Student: The target is a bacterial methyltransferase type 11 domain-containing protein, with this sequence: MSLSNHYEHFAAAFVRGKLGIDGTDEEVLEQAGELRLHRFKRSNQLPRVRKVLGTLHGLAPERLLDLGTGRGVFLWPLLEEFPELEVTCVDVLDYRVADLQALSRGGLSRVTALNCPLEAMPFADREFPVVTMLEVLEHTPDPLRALTEVSRVCDRSLIVSVPSHEDDNPEHLHLFNSNQLKSWLQSLGFARVKLDGVLNHIVVLAQR

The starting minibinder is: QLSLAERRLARLRRSGDEAAIALFLAMREESERTGGSDREFVHRFKDAMADLADDDDDDDRDDRYSN

In silico complex, binder last:
């Protein structure tokens, strides 16, 4: 299979880490075997991903905590556009975390990952200058409790996205509106809160 | 109350996507033999569906890319 339309450098790191092999990007990709690399295909960036990346260029972070990284729809363009950025990834699914950890083992050392609940993260107060939480809050049983812990670890800027309309996704426990999100974030110490609608989503920038 | 997997299956049945239903049921049977949480199963199923999708039309569906 041709990988010409992939994030090849990241896919190669994944292959190295999953299979325990060494070599150039080209050499290890040739040895991928049946390992699925679909998550590394380039795609049109989602409007909310483009919005968040644009915001991050203005913030110019040195370190970032990404909550709920998933398959990397945000992570791959983030790593490509910010080649010096160190990213810590959190996900509640062990196999997701293991896949992200394979990247680090395979040479992408600026990515680290761990499994922890959003309500009790093993990080110090204000450890991360920027935190992203994209399409996560609606899955949490207690969103204010989750936001409280997220705000604790966030030093300067928090970027959140959530759906703006009801849908039939059984994992969506909440439908948020802009006033509710703004009120919560202000109560947690974010003096400046900007919200934008972006194609059926709300994107929030909250700054101390 | 229906479990997360049962609700996902009900959604698939309403869509009429017979290939997706068949994949779901096969993966569910295997998951029940090996254990694992309902949440992990649903996300592994969504990963499998994403791997089969037409790449040129990546869409922001929470089914594929959210946690």
């Amino acid at each position: 299979m041709s990988l010409s339309n992939h994030y090849e450098h990241f896919a190669a790191a994944f292959v190295r880490g999953k299979l325990g092999i060494d070599g150039t990007d080209e050499e290890v990709l040739e040895q991928a075997g049946e390992l699925r690399l679909h998550r590394f295909k380039r795609s049109n960036q989602l409007p909310r991903v483009r919005k968040v990346l644009g915001t991050l260029h203005g913030l110019a972070p040195e370190r970032l905590l990404d909550l709920g990284t998933g398959r990397g729809v945000f992570l791959w363009p983030l790593l490509e556009e910010f080649p010096e950025l160190e990213v810590t990834c959190v996900d509640v699914l062990d196999y997701r975390v293991a896949d992200l950890q394979a990247l680090s083992r395979g040479g992408l050392s600026r990515v680290t990952a761990l499994n922890c609940p959003l309500e009790a993260m093993p990080f110090a107060d204000r450890e991360f200058p920027v935190v992203t939480m994209l399409e996560v809050l609606e899955h949490t049983p207690d969103p204010l409790r989750a936001l409280t812990e997220v705000s604790r670890v966030c030093d300067r800027s928090l970027i959140v996205s959530v759906p703006s309309h009801e849908d039939d996704n059984p994992e969506h426990l909440h439908l948020f509106n802009s006033n509710q999100l703004k009120s919560w974030l202000q109560s947690l110490g974010f003096a400046r809160v900007k919200l934008d609608g972006v194609l059926n989503h709300i994107v929030v920038l909250a700054q101390r | 109350q229906l479990s997360l997997a049962e609700r996902r299956l009900a959604r698939l049945r309403r869509s009429g996507d017979e290939a997706a239903i068949a994949l779901f049921l096969a993966m569910r049977e295997e998951s029940e033999r090996t254990g694992g949480s309902d949440r992990e199963f649903v996300h592994r199923f969504k990963d499998a569906m994403a791997d089969l999708a037409d790449d040129d039309d990546d869409d922001d569906r929470d089914d594929r890319y959210s946690n």

Tutor: All the structures and effects on binding here are computational predictions, not measurements.

Student: In the first round, what happens to binding when the binder carries R11→Q + H43→Y?

Tutor: Binding probably improves. In the binder's third helix, Y43 still rests against target L93 but hydrogen-bonds to H139 instead of E171, perhaps thanks to its longer reach. In the first helix, Q11 gives up a salt bridge to target D168 and lies against D168 and P170. The pose shifts, and binder R14 takes over that bridge. Either swap could be responsible, and both enter the parent, the best design so far.

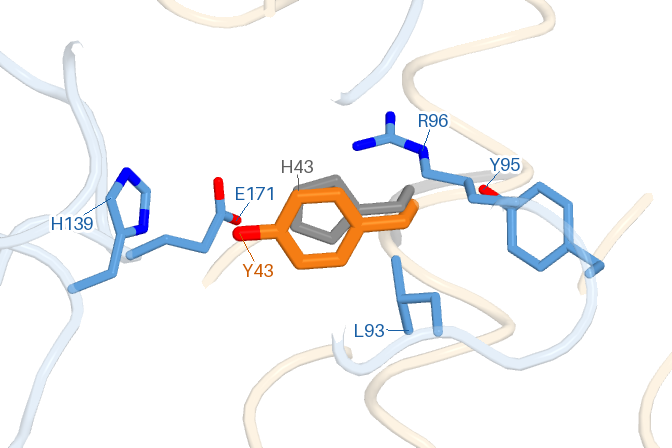
H43→Y near target L93, Y95, H139 and E171, with the old side chain gray, the new one orange and target residues blue. In every panel, a dashed line is a polar contact in that particular model; the text follows the consensus of the predictions, so the two can differ.

Student: Weaker or stronger: that parent with Q11→E + D51→F?

Tutor: Much weaker, by prediction, with no reliable pose. Binder D51 pairs with target R36 and R71, which phenylalanine cannot do, and E11 would bring a negative charge near target D168. Both are plausible costs. The parent stays.

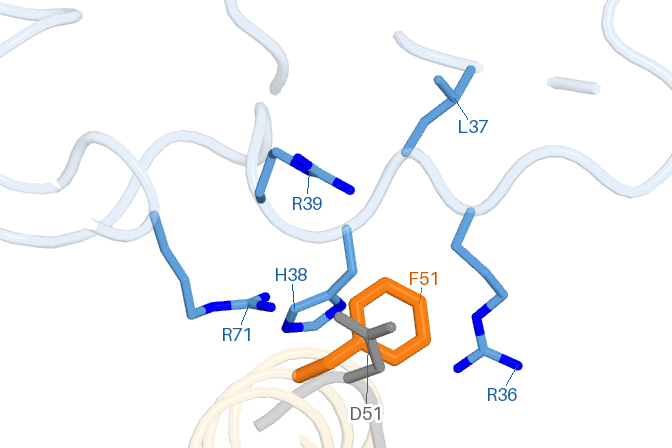
D51→F laid onto the parent's pose, near target R36, H38 and R71.

Student: How does L4→S + R44→A affect affinity?

Tutor: Predicted affinity falls sharply, and the model cannot place the binder confidently. In the parent, L4 leans on target E171 and R44 on target Y95. Both replacements are smaller and probably give up that surface, so neither is kept.

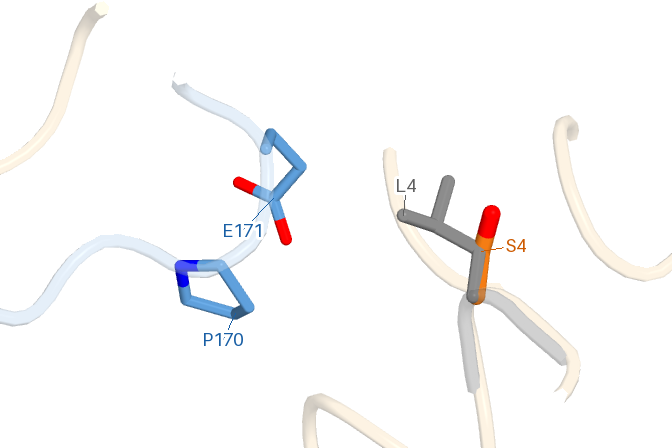
L4→S laid onto the parent's pose, beside target P170 and E171.

Student: What happens to binding with R39→Y + D57→G?

Tutor: It probably improves. Binder R39 touches target L93, whereas Y39 covers V92 as well, and an aromatic ring plausibly suits this nonpolar patch. Loop position 57 only grazes the target before and after, though glycine may add flexibility. The pose shifts, and binder D54 engages target K41 and R71. The credit can't be divided, and both swaps carry forward.

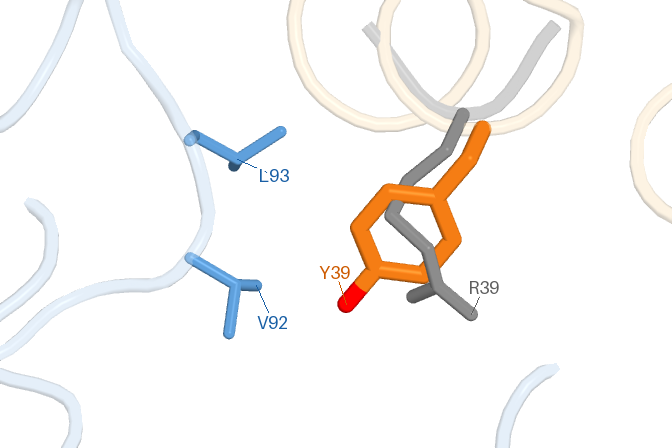
R39→Y beside target V92 and L93.

Student: Weaker or stronger with R28→Y + K46→P?

Tutor: Far weaker in the prediction, with no dependable pose. Binder R28, in the second helix, has no lasting target contact, but K46 forms a salt bridge with target E171. Proline removes that charge and may kink the third helix, making it the likelier culprit. The parent stands.

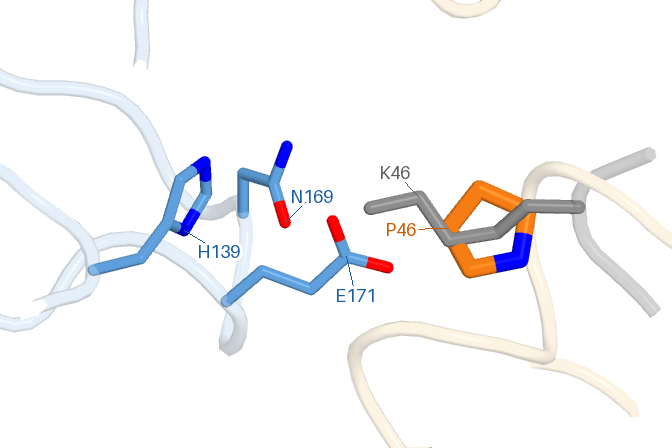
K46→P near target H139, N169 and E171.

Student: Evaluate the effect of Q11→R + Y39→D on affinity.

Tutor: Computed affinity drops steeply. Binder R11 recovers its salt bridge to target D168 and hydrogen-bonds to that residue's backbone, but D39 loses hold of V92 and L93, and the pose moves. I infer that a short acid beside the nonpolar patch costs more than the bridge returns. Both are discarded.

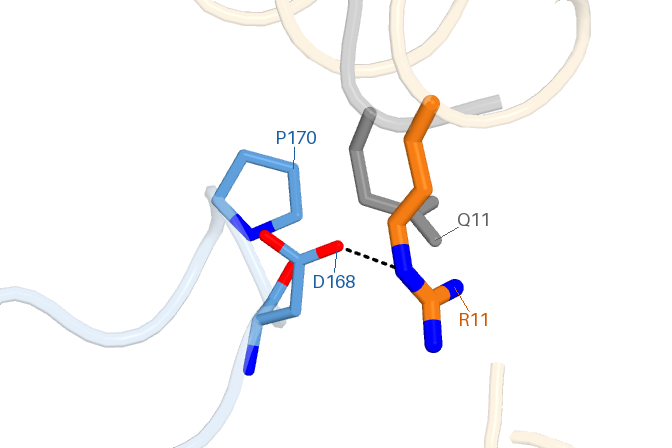
Q11→R beside target D168 and P170.

Student: What does A48→E + D62→E do to binding?

Tutor: Binding probably improves. Neither binder position holds a steady contact in the parent. Now E48 forms a salt bridge with target R36, and E62, in the fourth helix, forms one with R71, while binder D54 loses its own. Glutamate's length seems to bring these arginines within reach. This becomes the parent.

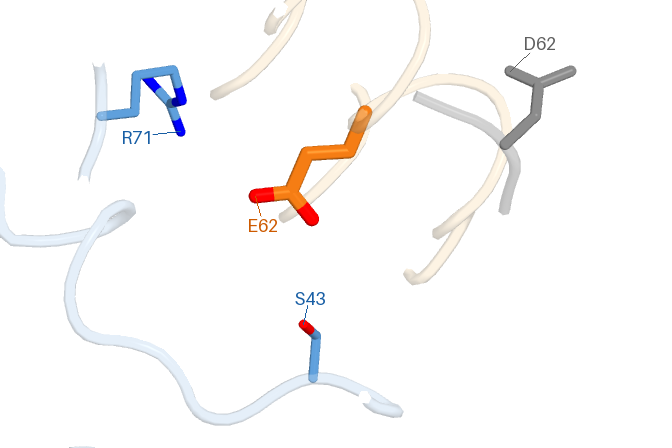
D62→E near target S43 and R71, with the old binder laid onto the new pose.

Student: Is R44→Y + K46→N weaker or stronger?

Tutor: It is predicted to be much weaker, and no convincing pose emerges. Neutral N46 cannot reproduce the lysine's salt bridge to target E171, and a rigid ring may fit against target Y95 less well than flexible R44. The parent is unchanged.

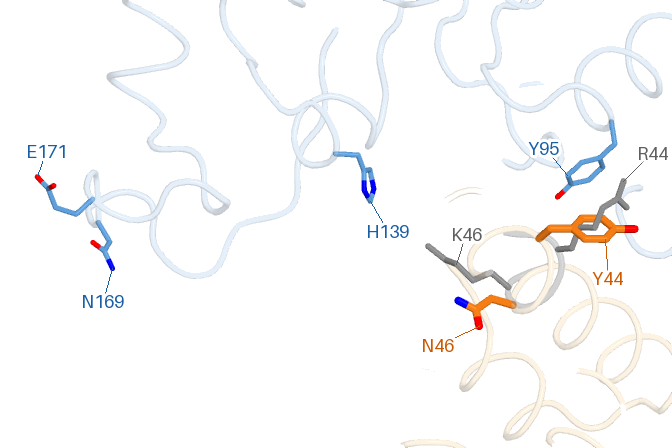
R44→Y + K46→N near target Y95, H139, N169 and E171.

Student: How does affinity respond to R44→K + A50→G?

Tutor: Predicted affinity decreases greatly, and the placement is again uncertain. Lysine keeps the charge but lacks arginine's flat tip, which may matter beside target Y95. Glycine removes the methyl group that meets target R71 and tends to loosen helices. Either could explain it, so we keep the parent.

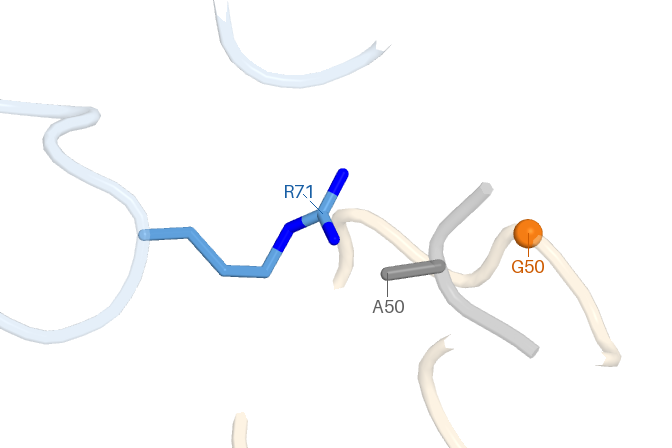
A50→G laid onto the parent's pose, beside target R71.

Student: What happens to binding with R44→E + K46→A?

Tutor: It probably deteriorates badly, leaving no trustworthy pose. Alanine cannot pair with target E171, and glutamate reverses the charge beside target Y95. With both changed together, I can't apportion the damage. Neither carries forward.

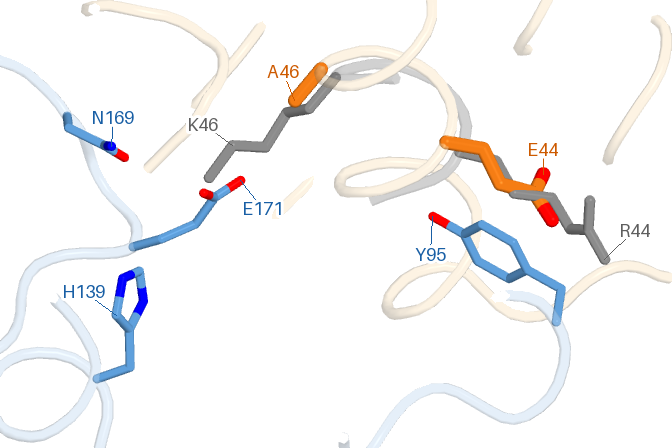
R44→E + K46→A near target Y95, H139, N169 and E171.

Student: Weaker or stronger with Q11→Y + D54→E?

Tutor: Neither, as the prediction is about level. Binder Y11 lies on target D168 and P170, just as glutamine does. E54 stays against target H38 and K41, trading a backbone hydrogen bond to K41 for a salt bridge, while binder E62 loses its bridge to R71. Gains and losses may cancel, and the parent remains.

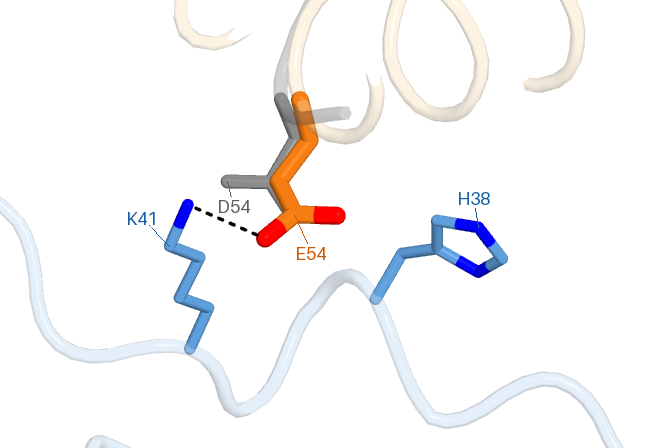
D54→E beside target H38 and K41.

Student: Evaluate the effect of E62→D + R64→N.

Tutor: Modelled affinity decreases a lot. Binder D62 keeps the charge but loses the salt bridge to target R71, presumably because it is shorter. N64 loses only a glancing contact with target N169. The pose also shifts, and binder D54 lets go of target K41. We stay with the parent.

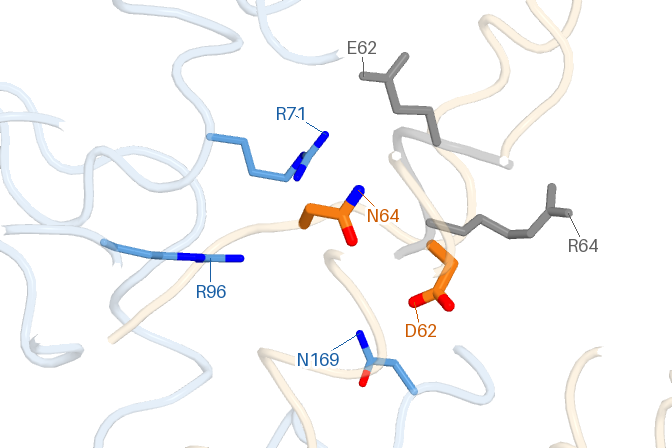
E62→D + R64→N near target R71, R96 and N169, with the old binder laid onto the new pose.

Student: What happens when the binder carries D47→E + D63→Y?

Tutor: Binding probably deteriorates. E47 keeps the salt bridge to target R96 and adds one to R71, but loses aspartate's hydrogen bond and packing with Y95. The backbones of binder Y43 and R44 also stop bonding to Y95. Y63 exchanges a salt bridge with target R48 for hydrogen bonds to R48 and H201. The looser grip on Y95 may outweigh the new contacts, and the pair is dropped.

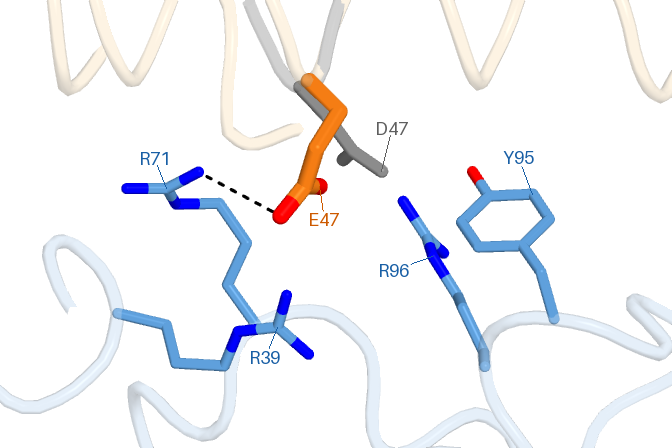
D47→E near target R71, Y95 and R96.

Student: Weaker or stronger with Q11→D + R44→Y?

Tutor: The prediction is far weaker, without a settled pose. Binder D11 could be repelled by target D168, and tyrosine replaces the arginine that lies along target Y95. The parent holds.

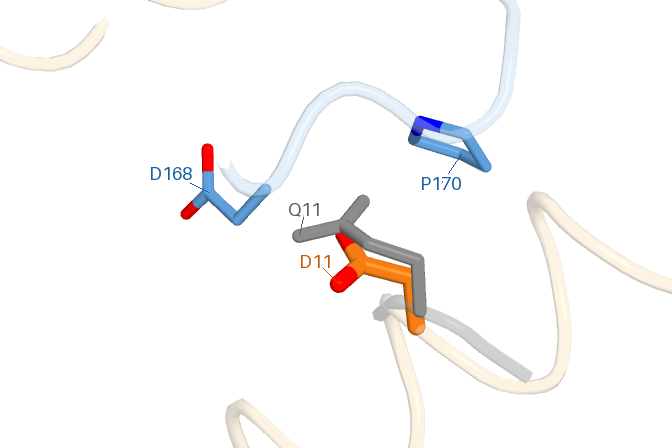
Q11→D beside target D168 and P170.

Student: What is the effect of D51→Y + D63→I on affinity?

Tutor: Predicted affinity decreases. Binder Y51 still touches target R36 and H38 but forfeits the salt bridges to R36 and R71. I63 leaves target L46 and R48 for D167, and the pose shifts. Removing acids from this basic surface is the likely cost, so neither swap stays.

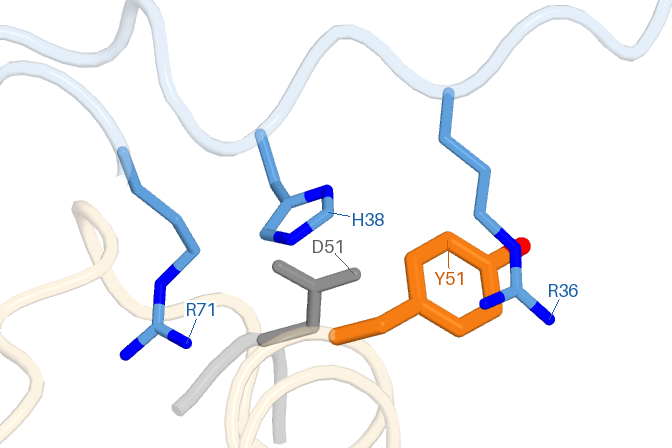
D51→Y near target R36, H38 and R71.

Student: What happens to binding with Y39→E + Y43→R?

Tutor: It probably deteriorates severely. Binder E39, like the earlier aspartate, loses target V92 and L93. R43 forms a salt bridge to target E171 but gives up the hydrogen bond to H139, and the pose moves. This region seems to prefer rings to extra charges. The parent keeps both tyrosines.

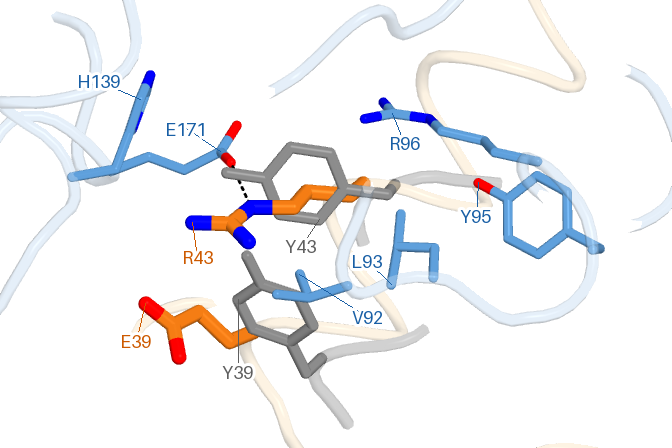
Y39→E + Y43→R near target V92, L93, Y95, H139 and E171.

Student: Weaker or stronger with D54→N + S66→D?

Tutor: Stronger, by prediction. Binder N54 keeps its contacts with target H38 and K41 and adds a hydrogen bond to the H38 backbone, plausibly because an amide can donate one where aspartate cannot. S66 only skims target R71 and V73, whereas D66 forms a salt bridge with R71. The backbone of binder N67 also gains hydrogen bonds to target N169 and H172. Both swaps are kept, though their shares are unknown.

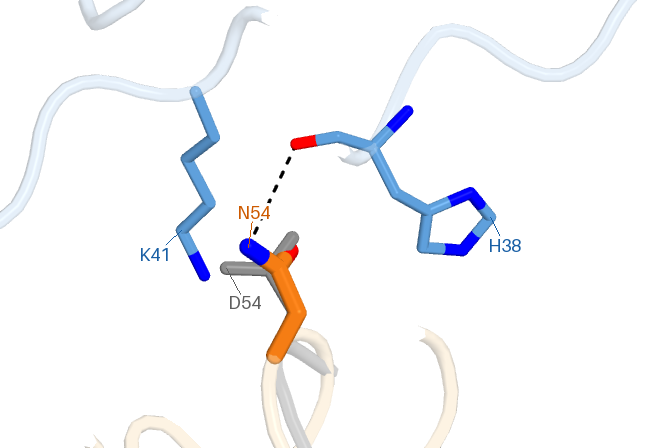
D54→N beside target H38 and K41.

Student: Which design is best overall?

Tutor: That one, which is predicted to bind far better than the start, with a confidently modelled interface. It carries R11→Q + R39→Y + H43→Y + A48→E + D54→N + D57→G + D62→E + S66→D.

Its sequence is: QLSLAERRLAQLRRSGDEAAIALFLAMREESERTGGSDYEFVYRFKDEMADLANDDGDDDREDRYDN

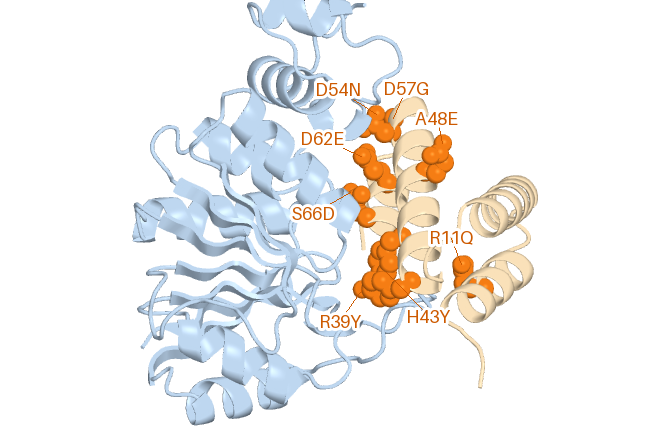
The whole final complex, with the target pale blue, the binder pale orange and side chains that differ from the start as orange spheres.

Student: So what does this target want from a binder?

Tutor: Every round pairs its swaps, so single positions remain inferences, but the predictions favor an interface centered on the binder's third helix. That means tyrosine at 39 against target V92 and L93, tyrosine at 43 reaching H139, and R44 and a short acid, D47, holding Y95. Binder K46 supplies a positive charge for target E171, helped by R8, while R14 pairs with D168 and neutral Q11 sits alongside.

For the target's basic surface, they favor acids of suitable length: binder E48 and D51 for R36, then D51, E62 and D66 for R71, and D63 for R48. A neutral amide at binder 54 suits the backbone of target H38.

They disfavor acids at binder 11 or 39, aromatic rings at 51, lengthening D47, shortening E62, and proline or glycine within the third helix. Above all, they favor leaving R44 and K46 alone, since every variant that replaces either loses a reliable pose.